The target is a nucleotidyltransferase family protein from Actinomycetes, or possibly one domain of it. The site is mostly loops, with some helix and strand, and mixes aromatic, aliphatic and charged side chains.

Target sequence: MNLDEQPLFRSLASLDLPADDFIIAGSGPMLAHGIRSTLGDLDVVARGAAWDKALTLGTPSPAPLGYVDHIVLHSGEIEILDGWFDYDADKVIDEFEIFCGIRFAPLGKVLEWKKRLDREKDREDIEAINRYMNDGN

Starting antibody Fv: VH: EVQLVESGGGLVQPGGSLRLSCAASGFQFSDYIMNWVRQAPGKGLEWVSWIRISGSRYYYADSVKGRFTISRDNAKNSLSLQMNSLRDEDTAVYYCARLEWFLTHYQENVWGQGTTVTVSS VL: DIQMTQSPSSVSASVGDRVTITCRASQGIANFLAWYQQKPGKAPKFLIYAASNLESGVPSRFSGSGSGTDFTLTISSLQPEDFATYYCLQSFSPPMTFGGGTKVEIK

Backbone model:
């Protein structure tokens, strides 16, 4: 998987967010590991300078899920959040794996979040992550 | 030992004010979202307010919105609830609570003993 | 706001009975549902998180099930120490809301 050729990651790169102040959460880590070949959107958790940059790009409003504000960019392709559910951004951003110079939430955390959310659309992702990890990855 | 201790309860007339405090010990207070929960005599539990670890966001139940103010002082390991324009229906035991549901597998739910607020003329 | 409708409001039961308590959410809350037990004069005791996971130290006769809008707490064989009031709590979206409570009384 070559992340820098993915359209969503080119869109993300165009925002010029400070790399140490954001993390890709949600389903994004599945793309980085090659578990998914495509995504409809990226969930980005941002703090400090990255959040300040996002404020120059869009207008914050309350997110429908969780306890956070979000800024929705590029017709919904990129969602930037100032936290993750009831977590402050630091709790999420500071536990990461690196792919192409970008912080991604560890796959184990993605699995936990999807299990906690228990949405119909997450069921296939949970199975895919479990297969990937069971194959020694 | 993880502990939450509420204080500041008492008898107050309608329209009065009261400030509740919650002293936290035995854990890294600045890492946890904090809540106030109340229970009127003979009634169920009612969530009152919630504050994020950075203090950047807070939320109130509609029944107290505009009258109550939650705050925290992470340097003093202290949570506060300023209650203004008190009404008879605010009479309750008020609990300080640490409710952690998403950050870890372990649910480190901690409740204080409660402090009683009585609003009576 | 998400309303939690808990039923029944009370139940009279004998030791050894199976007791079932339900909570219904006014909108989908996935599995963001917790169950608490409260005895008179005490702070609530945490029983179940994420709809179905038992907190450490909670007896296995307690079980939770459900997702979305309909949730159930079951006590498979009621014991003397289980006579208490039980509450559900949704934590999907603020404001957090408790159910109205279910008082389990000795018959």
């Amino acid at each position: 998987m070559n992340l820098d050729e993915q359209p969503l990651f080119r869109s993300l790169a165009s925002l010029d967010l400070p790399a140490d102040d954001f993390i890709i959460a949600g389903s994004g880590p599945m793309l980085a590991h090659g578990i998914r070949s495509t995504l409809g959107d990226l969930d980005v958790v941002a703090r400090g300078a990255a959040w300040d940059k996002a404020l120059t790009l869009g207008t914050p409003s309350p997110a429908p899920l969780g306890y956070v504000d979000h800024i929705v960019l590029h017709s919904g392709e990129i969602e930037i959040l100032d936290g993750w559910f009831d977590y402050d951004a630091d709790k999420v951003i500071d536990e990461f794996e690196i792919f192409c110079g970008i912080r991604f939430a560890p796959l184990g955390k993605v699995l936990e979040w999807k299990k906690r959310l228990d949405r119909e659309k997450d069921r296939e992702d949970i199975e895919a992550i479990n297969r990937y990890m069971n194959d020694g990855n | 030992e993880v502990q939450l201790v509420e204080s500041g309860g008492g008898l107050v007339q309608p329209g009065g004010s009261l400030r509740l405090s919650c002293a936290a010990s035995g854990f890294q207070f600045s890492d946890y979202i904090m809540n106030w929960v109340r229970q009127a005599p003979g009634k169920g539990l009612e969530w009152v307010s919630w504050i994020r670890i950075s203090g950047s966001r807070y939320y109130y139940a509609d029944s107290v919105k505009g009258r109550f103010t939650i705050s925290r002082d992470n340097a003093k390991n202290s949570l506060s609830l300023q209650m203004n324009s008190l009404r008879d229906e605010d009479t309750a035991v008020y609990y300080c609570a640490r409710l952690e549901w998403f950050l870890t597998h372990y649910q480190e739910n901690v409740w204080g003993q409660g402090t009683t607020v009585t609003v009576s003329s | 706001d998400i309303q939690m409708t808990q039923s029944p409001s009370s139940v009279s039961a004998s030791v050894g009975d199976r007791v079932t308590i339900t909570c219904r959410a006014s909108q989908g809350i996935a599995n963001f549902l917790a169950w608490y037990q409260q005895k008179p004069g005490k702070a609530p005791k945490f029983l179940i998180y994420a709809a179905s996971n038992l907190e450490s130290g909670v007896p296995s006769r307690f079980s939770g099930s459900g997702s979305g809008t309909d949730f159930t707490l079951t006590i498979s064989s009621l014991q003397p120490e289980d006579f208490a009031t039980y509450y559900c709590l949704q934590s999907f979206s603020p404001p957090m809301t408790f159910g109205g409570g279910t008082k389990v009384e000795i018959k």

All structures and outcomes here come from computed predictions, not from measurements of binding. Numbering runs sequentially along each chain. Antibody residues carry VH or VL, and residues without a prefix are the target's. The template is the best design so far.

Problem: VH R52 forms salt bridges with D82 and D88, while VH I53 rests against K91. What does VH R52F/I53K do?

Solution: The pair is predicted to weaken binding, and no reliable pose emerges. Losing the salt bridges or placing a lysine near K91 could be responsible.

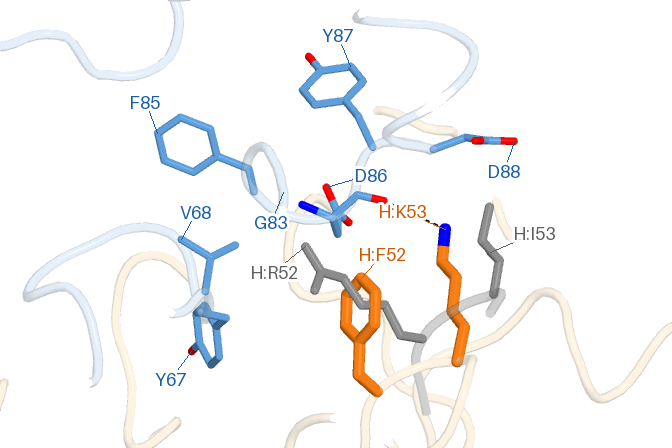
VH R52F/I53K near Y67, Y87 and D88, with old side chains gray, new ones orange and target residues blue. Dashes in these pictures mark polar contacts in a single prediction; the text follows the consensus of the predictions, so the two can differ.

Problem: VH F102 lies against F85 and R116, VL F32 meets L117, and VL S93 grazes P64 and Y67. How does VH F102Y with VL F32W/S93I fare?

Solution: This variant is expected to be a weaker binder. Its placement is uncertain, but all three side chains grow, so crowding is plausible.

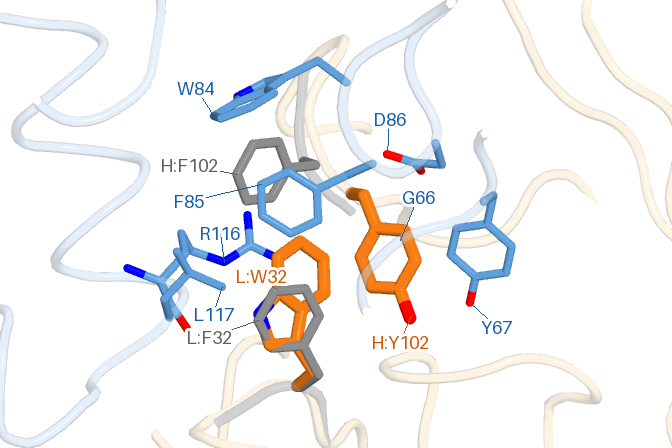
VH F102Y and VL F32W, laid onto the earlier pose, near F85, R116 and L117.

Problem: VH I33 contacts D86, VL F32 contacts L117, and VL F92 contacts L65. What follows from VH I33N with VL F32L/F92Y?

Solution: The combination is predicted to strengthen binding and becomes the template. Both VL positions keep their partners, VH N33 only brushes D86, and VH R52 gains a hydrogen bond to the Y67 backbone. Removing a hydrophobic group from beside an aspartate may help, though no mutation is tested alone.

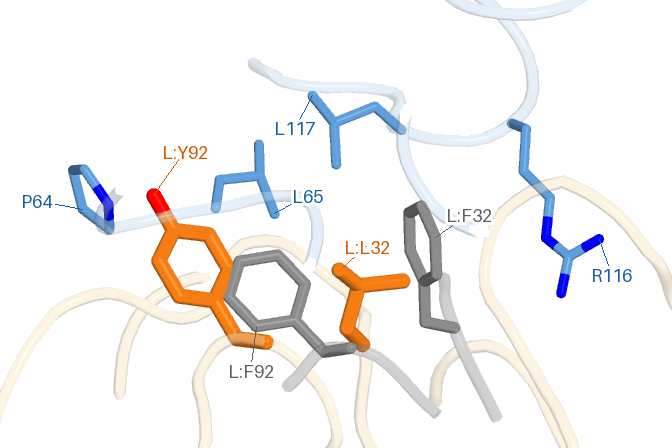
VL F32L/F92Y near L65 and L117.

Problem: VH W50 packs against Y67, VH R52 pairs with D88, and VL N31 hydrogen-bonds to the R116 backbone. What happens with VH W50Y/R52Q and VL N31Y?

Solution: A much weaker binder is expected. Without a dependable pose, the smaller ring and the missing charge are only candidate causes.

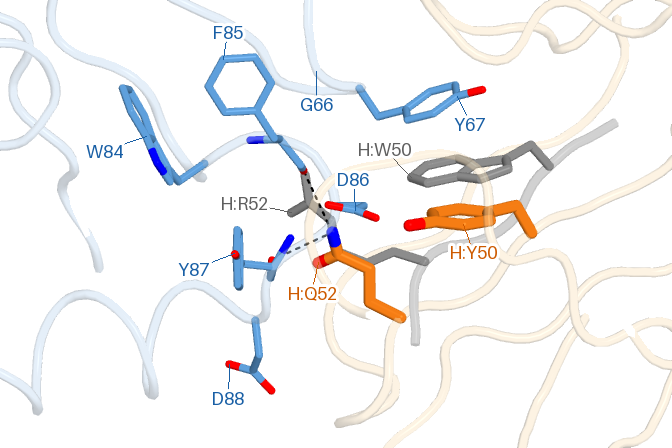
VH W50Y/R52Q near Y67 and D88.

Problem: VH T104 hydrogen-bonds to D86, and VL Y92 leans on L65. Does VH T104R with VL Y92S change anything?

Solution: Predicted binding is essentially unchanged, so the template stays. The arginine finds no lasting partner, while VL S92 makes a backbone-to-backbone hydrogen bond with G66. Losses and gains may cancel.

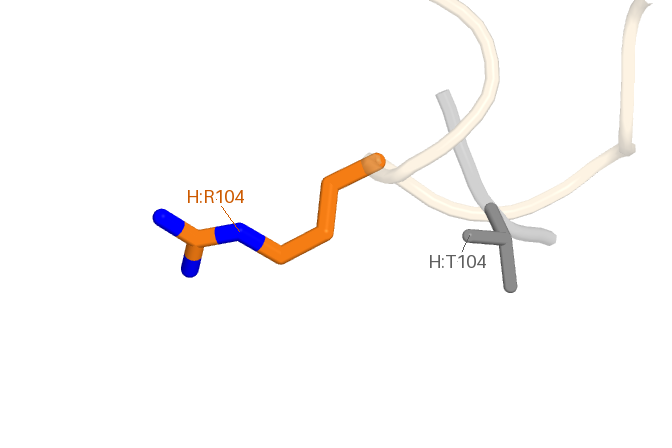
VH T104R, with the old binder laid onto the new pose and no target residue close enough to draw.

Problem: The backbones of VH W101 and VL S91 hydrogen-bond to R116 and Y67 respectively, and VL Y92 touches L65. What about VH W101H with VL S91Y/Y92V?

Solution: Binding is expected to stay about level, and the template is kept. VH H101 hydrogen-bonds to D86 and touches Y87, VL Y91 keeps the Y67 bond, and VL V92 bonds to G66 through its backbone. Backbone bonds can survive a change of side chain, which may explain the tolerance.

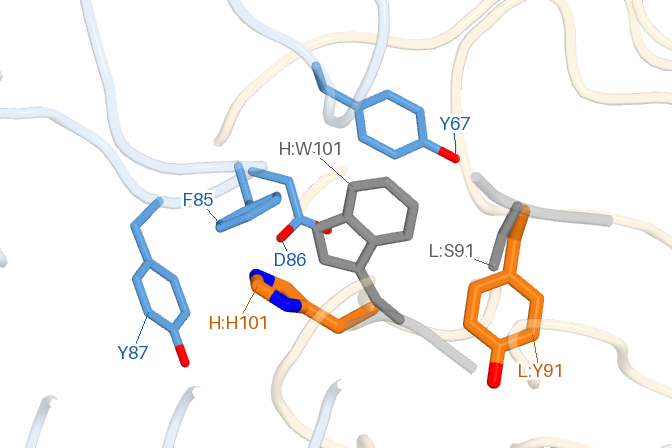
VH W101H and VL S91Y near Y67, D86 and Y87.

Problem: VH R57 forms salt bridges with D69 and D82, and VL S93 hydrogen-bonds to the P64 backbone. Where does VH R57Y with VL S93R lead?

Solution: These mutations are predicted to weaken binding greatly. The new contacts are uncertain, but tyrosine cannot balance the aspartates' charge, a likely cost. The added VL arginine may also contribute.

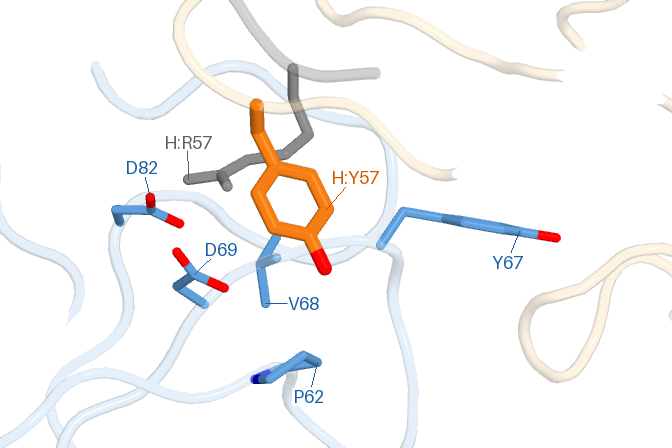
VH R57Y near D69 and D82.

Problem: VH R52 reaches D88 and the backbones of Y67 and F85, while VL S91 bonds to Y67. What comes of VH R52S with VL S91A?

Solution: The prediction is weaker binding. VH S52 hydrogen-bonds to D88, VL A91 hardly reaches Y67, and VH R57 leaves D69 and D82 for D88. That rearranged charge network may be the cost.

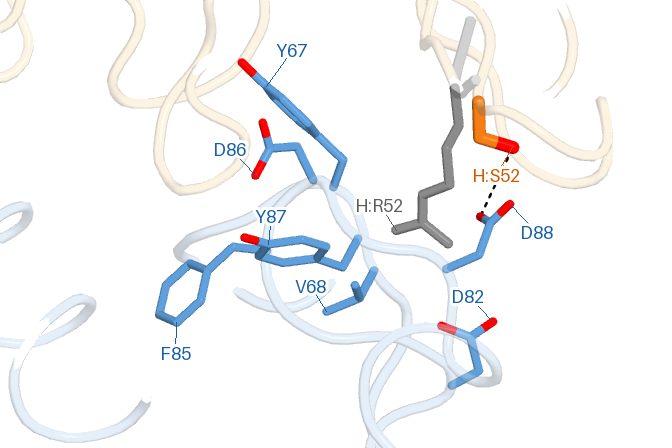
VH R52S near Y67, D82 and D88.

Problem: VH R57 pairs with D69 and D82, VH L103 sits among F85, Y87 and W113, and VL S91 bonds to Y67. What do VH R57S/L103D and VL S91D do?

Solution: They are expected to give a far weaker binder, with no trustworthy pose. Burying a carboxylate among aromatic rings is probably costly, as is making the antibody more negative opposite acidic loops.

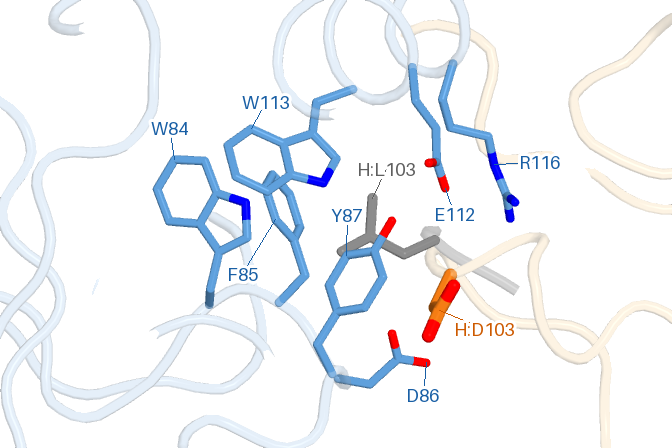
VH L103D near F85, Y87 and W113.

Problem: In CDR-H3, VH W101 and VH F102 bond to R116 through their backbones, and the latter also contacts F85 and L117. How does VH W101G/F102P fare?

Solution: It is predicted to strengthen binding greatly and is carried forward. The glycine skims D86, the proline settles against Y67, F85 and D86, and VH L103 now reaches L117. Glycine permits unusual backbone angles and proline restricts them, so together they may shape a better-fitting loop.

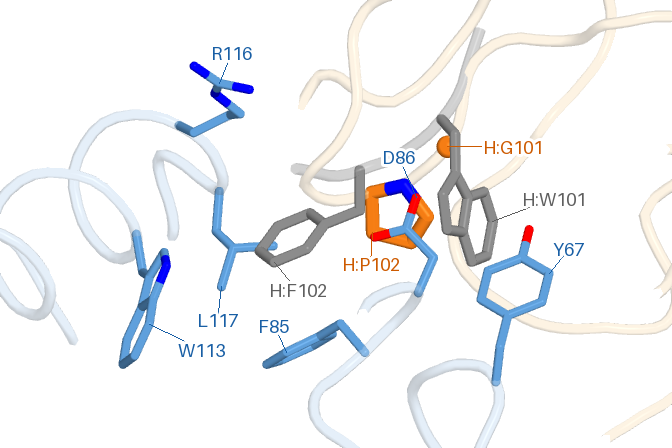
VH W101G/F102P near Y67, F85, D86 and R116.

Problem: VH R52 now forms salt bridges with D82 and D88 and bonds to the Y67 and D82 backbones. What does VH R52Y do alone?

Solution: A stronger binder is expected, and it becomes the template. The tyrosine hydrogen-bonds to the A89 backbone, while VH R57 exchanges D69 for V68 and the backbones of Y67 and F85. These contacts apparently make up for the lost charge in this setting.

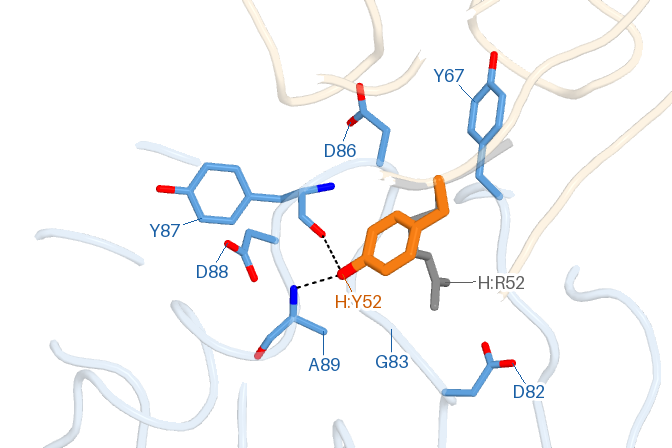
VH R52Y near D82, D88 and A89.

Problem: VH Y52 bonds to the A89 backbone, and VL A30 lightly touches L117 and R119. What happens with VH Y52R and VL A30L?

Solution: This pair is predicted to strengthen binding and is adopted. VH R52 regains D82, VH R57 regains D69, and VL L30 packs against R119. Only VL A30L separates this design from the template that preceded VH R52Y, so the leucine's longer reach probably supplies the gain.

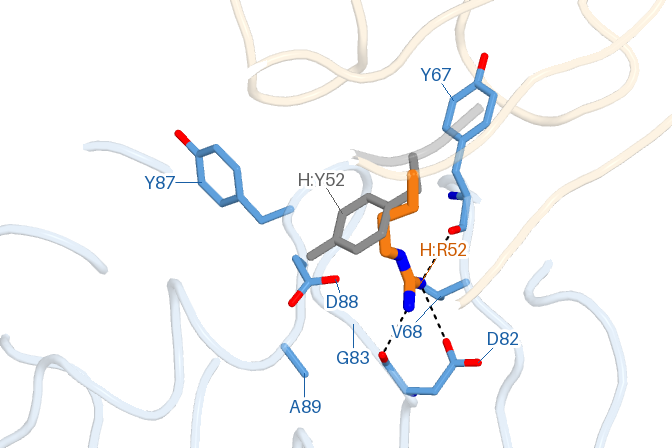
VH Y52R near Y67, D82 and D88.

Problem: VH Y59 lies against P62, Y67 and V68 and hydrogen-bonds to V68 and D69. What is the effect of VH Y59A?

Solution: This mutation alone is predicted to weaken binding sharply. Alanine holds no stable contact, suggesting that the ring's packing and the hydroxyl's bonds form an anchor.

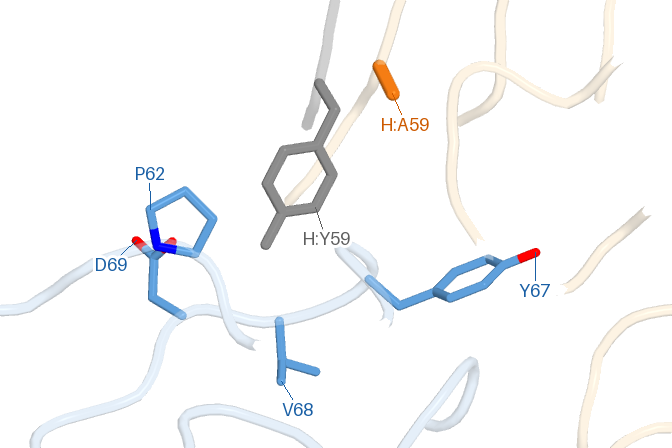
VH Y59A near P62, Y67, V68 and D69.

Problem: VH R57 pairs with D69 and D82, VH T104 contacts D86 and Y87, and VL P94 touches Y67. What about VH R57F/T104N with VL P94A?

Solution: The variant is expected to be a weaker binder. VH F57 rests on Y67 and V68, VH N104 keeps both partners, and VL A94 contacts L65, G66 and Y67. The lost salt bridges are the likeliest cause, though this trial does not isolate them.

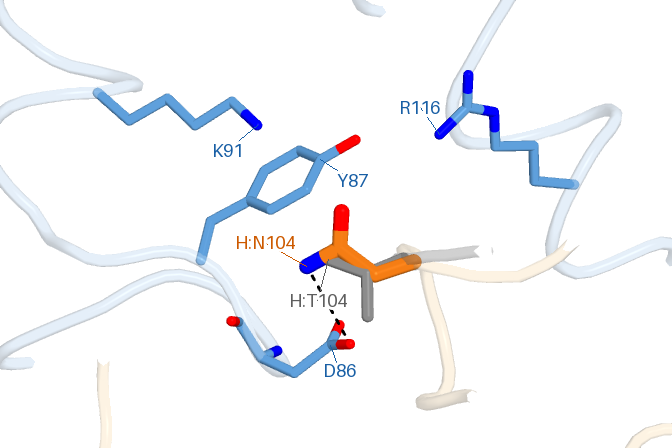
VH T104N near D86 and Y87.

Problem: VH N33 now hydrogen-bonds to the D86 backbone, and VH R57 bridges D69 and D82. How does VH N33M/R57K compare?

Solution: Much weaker binding is predicted. Methionine loses the hydrogen bond, lysine keeps both salt bridges, and VH Y59 loses its bond to the V68 backbone. Hydrogen-bond geometry may matter beyond charge, but the contacts do not fully explain so large a drop.

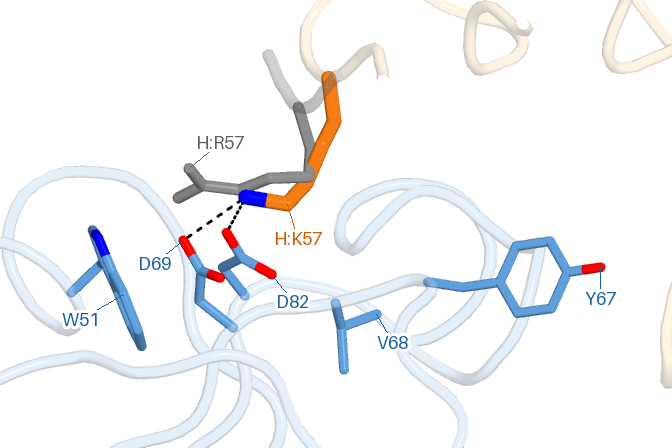
VH R57K near V68, D69 and D82.

The best design carries VH I33N/W101G/F102P and VL A30L/F32L/F92Y. It is expected to be a far stronger binder than the start, and its interface is modelled with confidence.

Final sequence: VH: EVQLVESGGGLVQPGGSLRLSCAASGFQFSDYNMNWVRQAPGKGLEWVSWIRISGSRYYYADSVKGRFTISRDNAKNSLSLQMNSLRDEDTAVYYCARLEGPLTHYQENVWGQGTTVTVSS VL: DIQMTQSPSSVSASVGDRVTITCRASQGILNLLAWYQQKPGKAPKFLIYAASNLESGVPSRFSGSGSGTDFTLTISSLQPEDFATYYCLQSYSPPMTFGGGTKVEIK

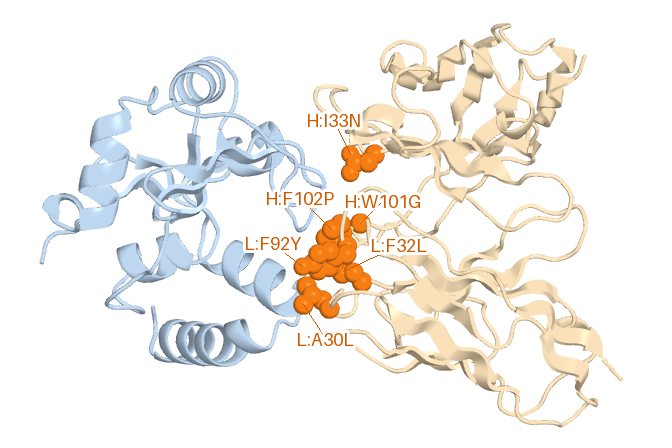
The final complex, with the target pale blue, the antibody pale orange and side chains changed from the start as orange spheres.

What does this target want? In CDR-H2, the predictions favor tyrosine at VH 59 against P62 and Y67 to D69, and arginine at VH 57 facing D69 and D82. VH 52 accepts arginine or tyrosine, both able to bond to the target's backbone. In CDR-H3, they favor glycine and proline at VH 101 and 102, followed by a leucine among F85, Y87 and W113. Around these, VH N33 bonds to D86, VH W50 and VL P94 cover Y67, and VL L30 adds packing on R119.

The predictions argue most clearly against trimming VH Y59. They also disfavor replacing VH R57, putting an acid at VH 103, or using phenylalanine, glutamine or serine at VH 52, though each of those changes comes with other mutations.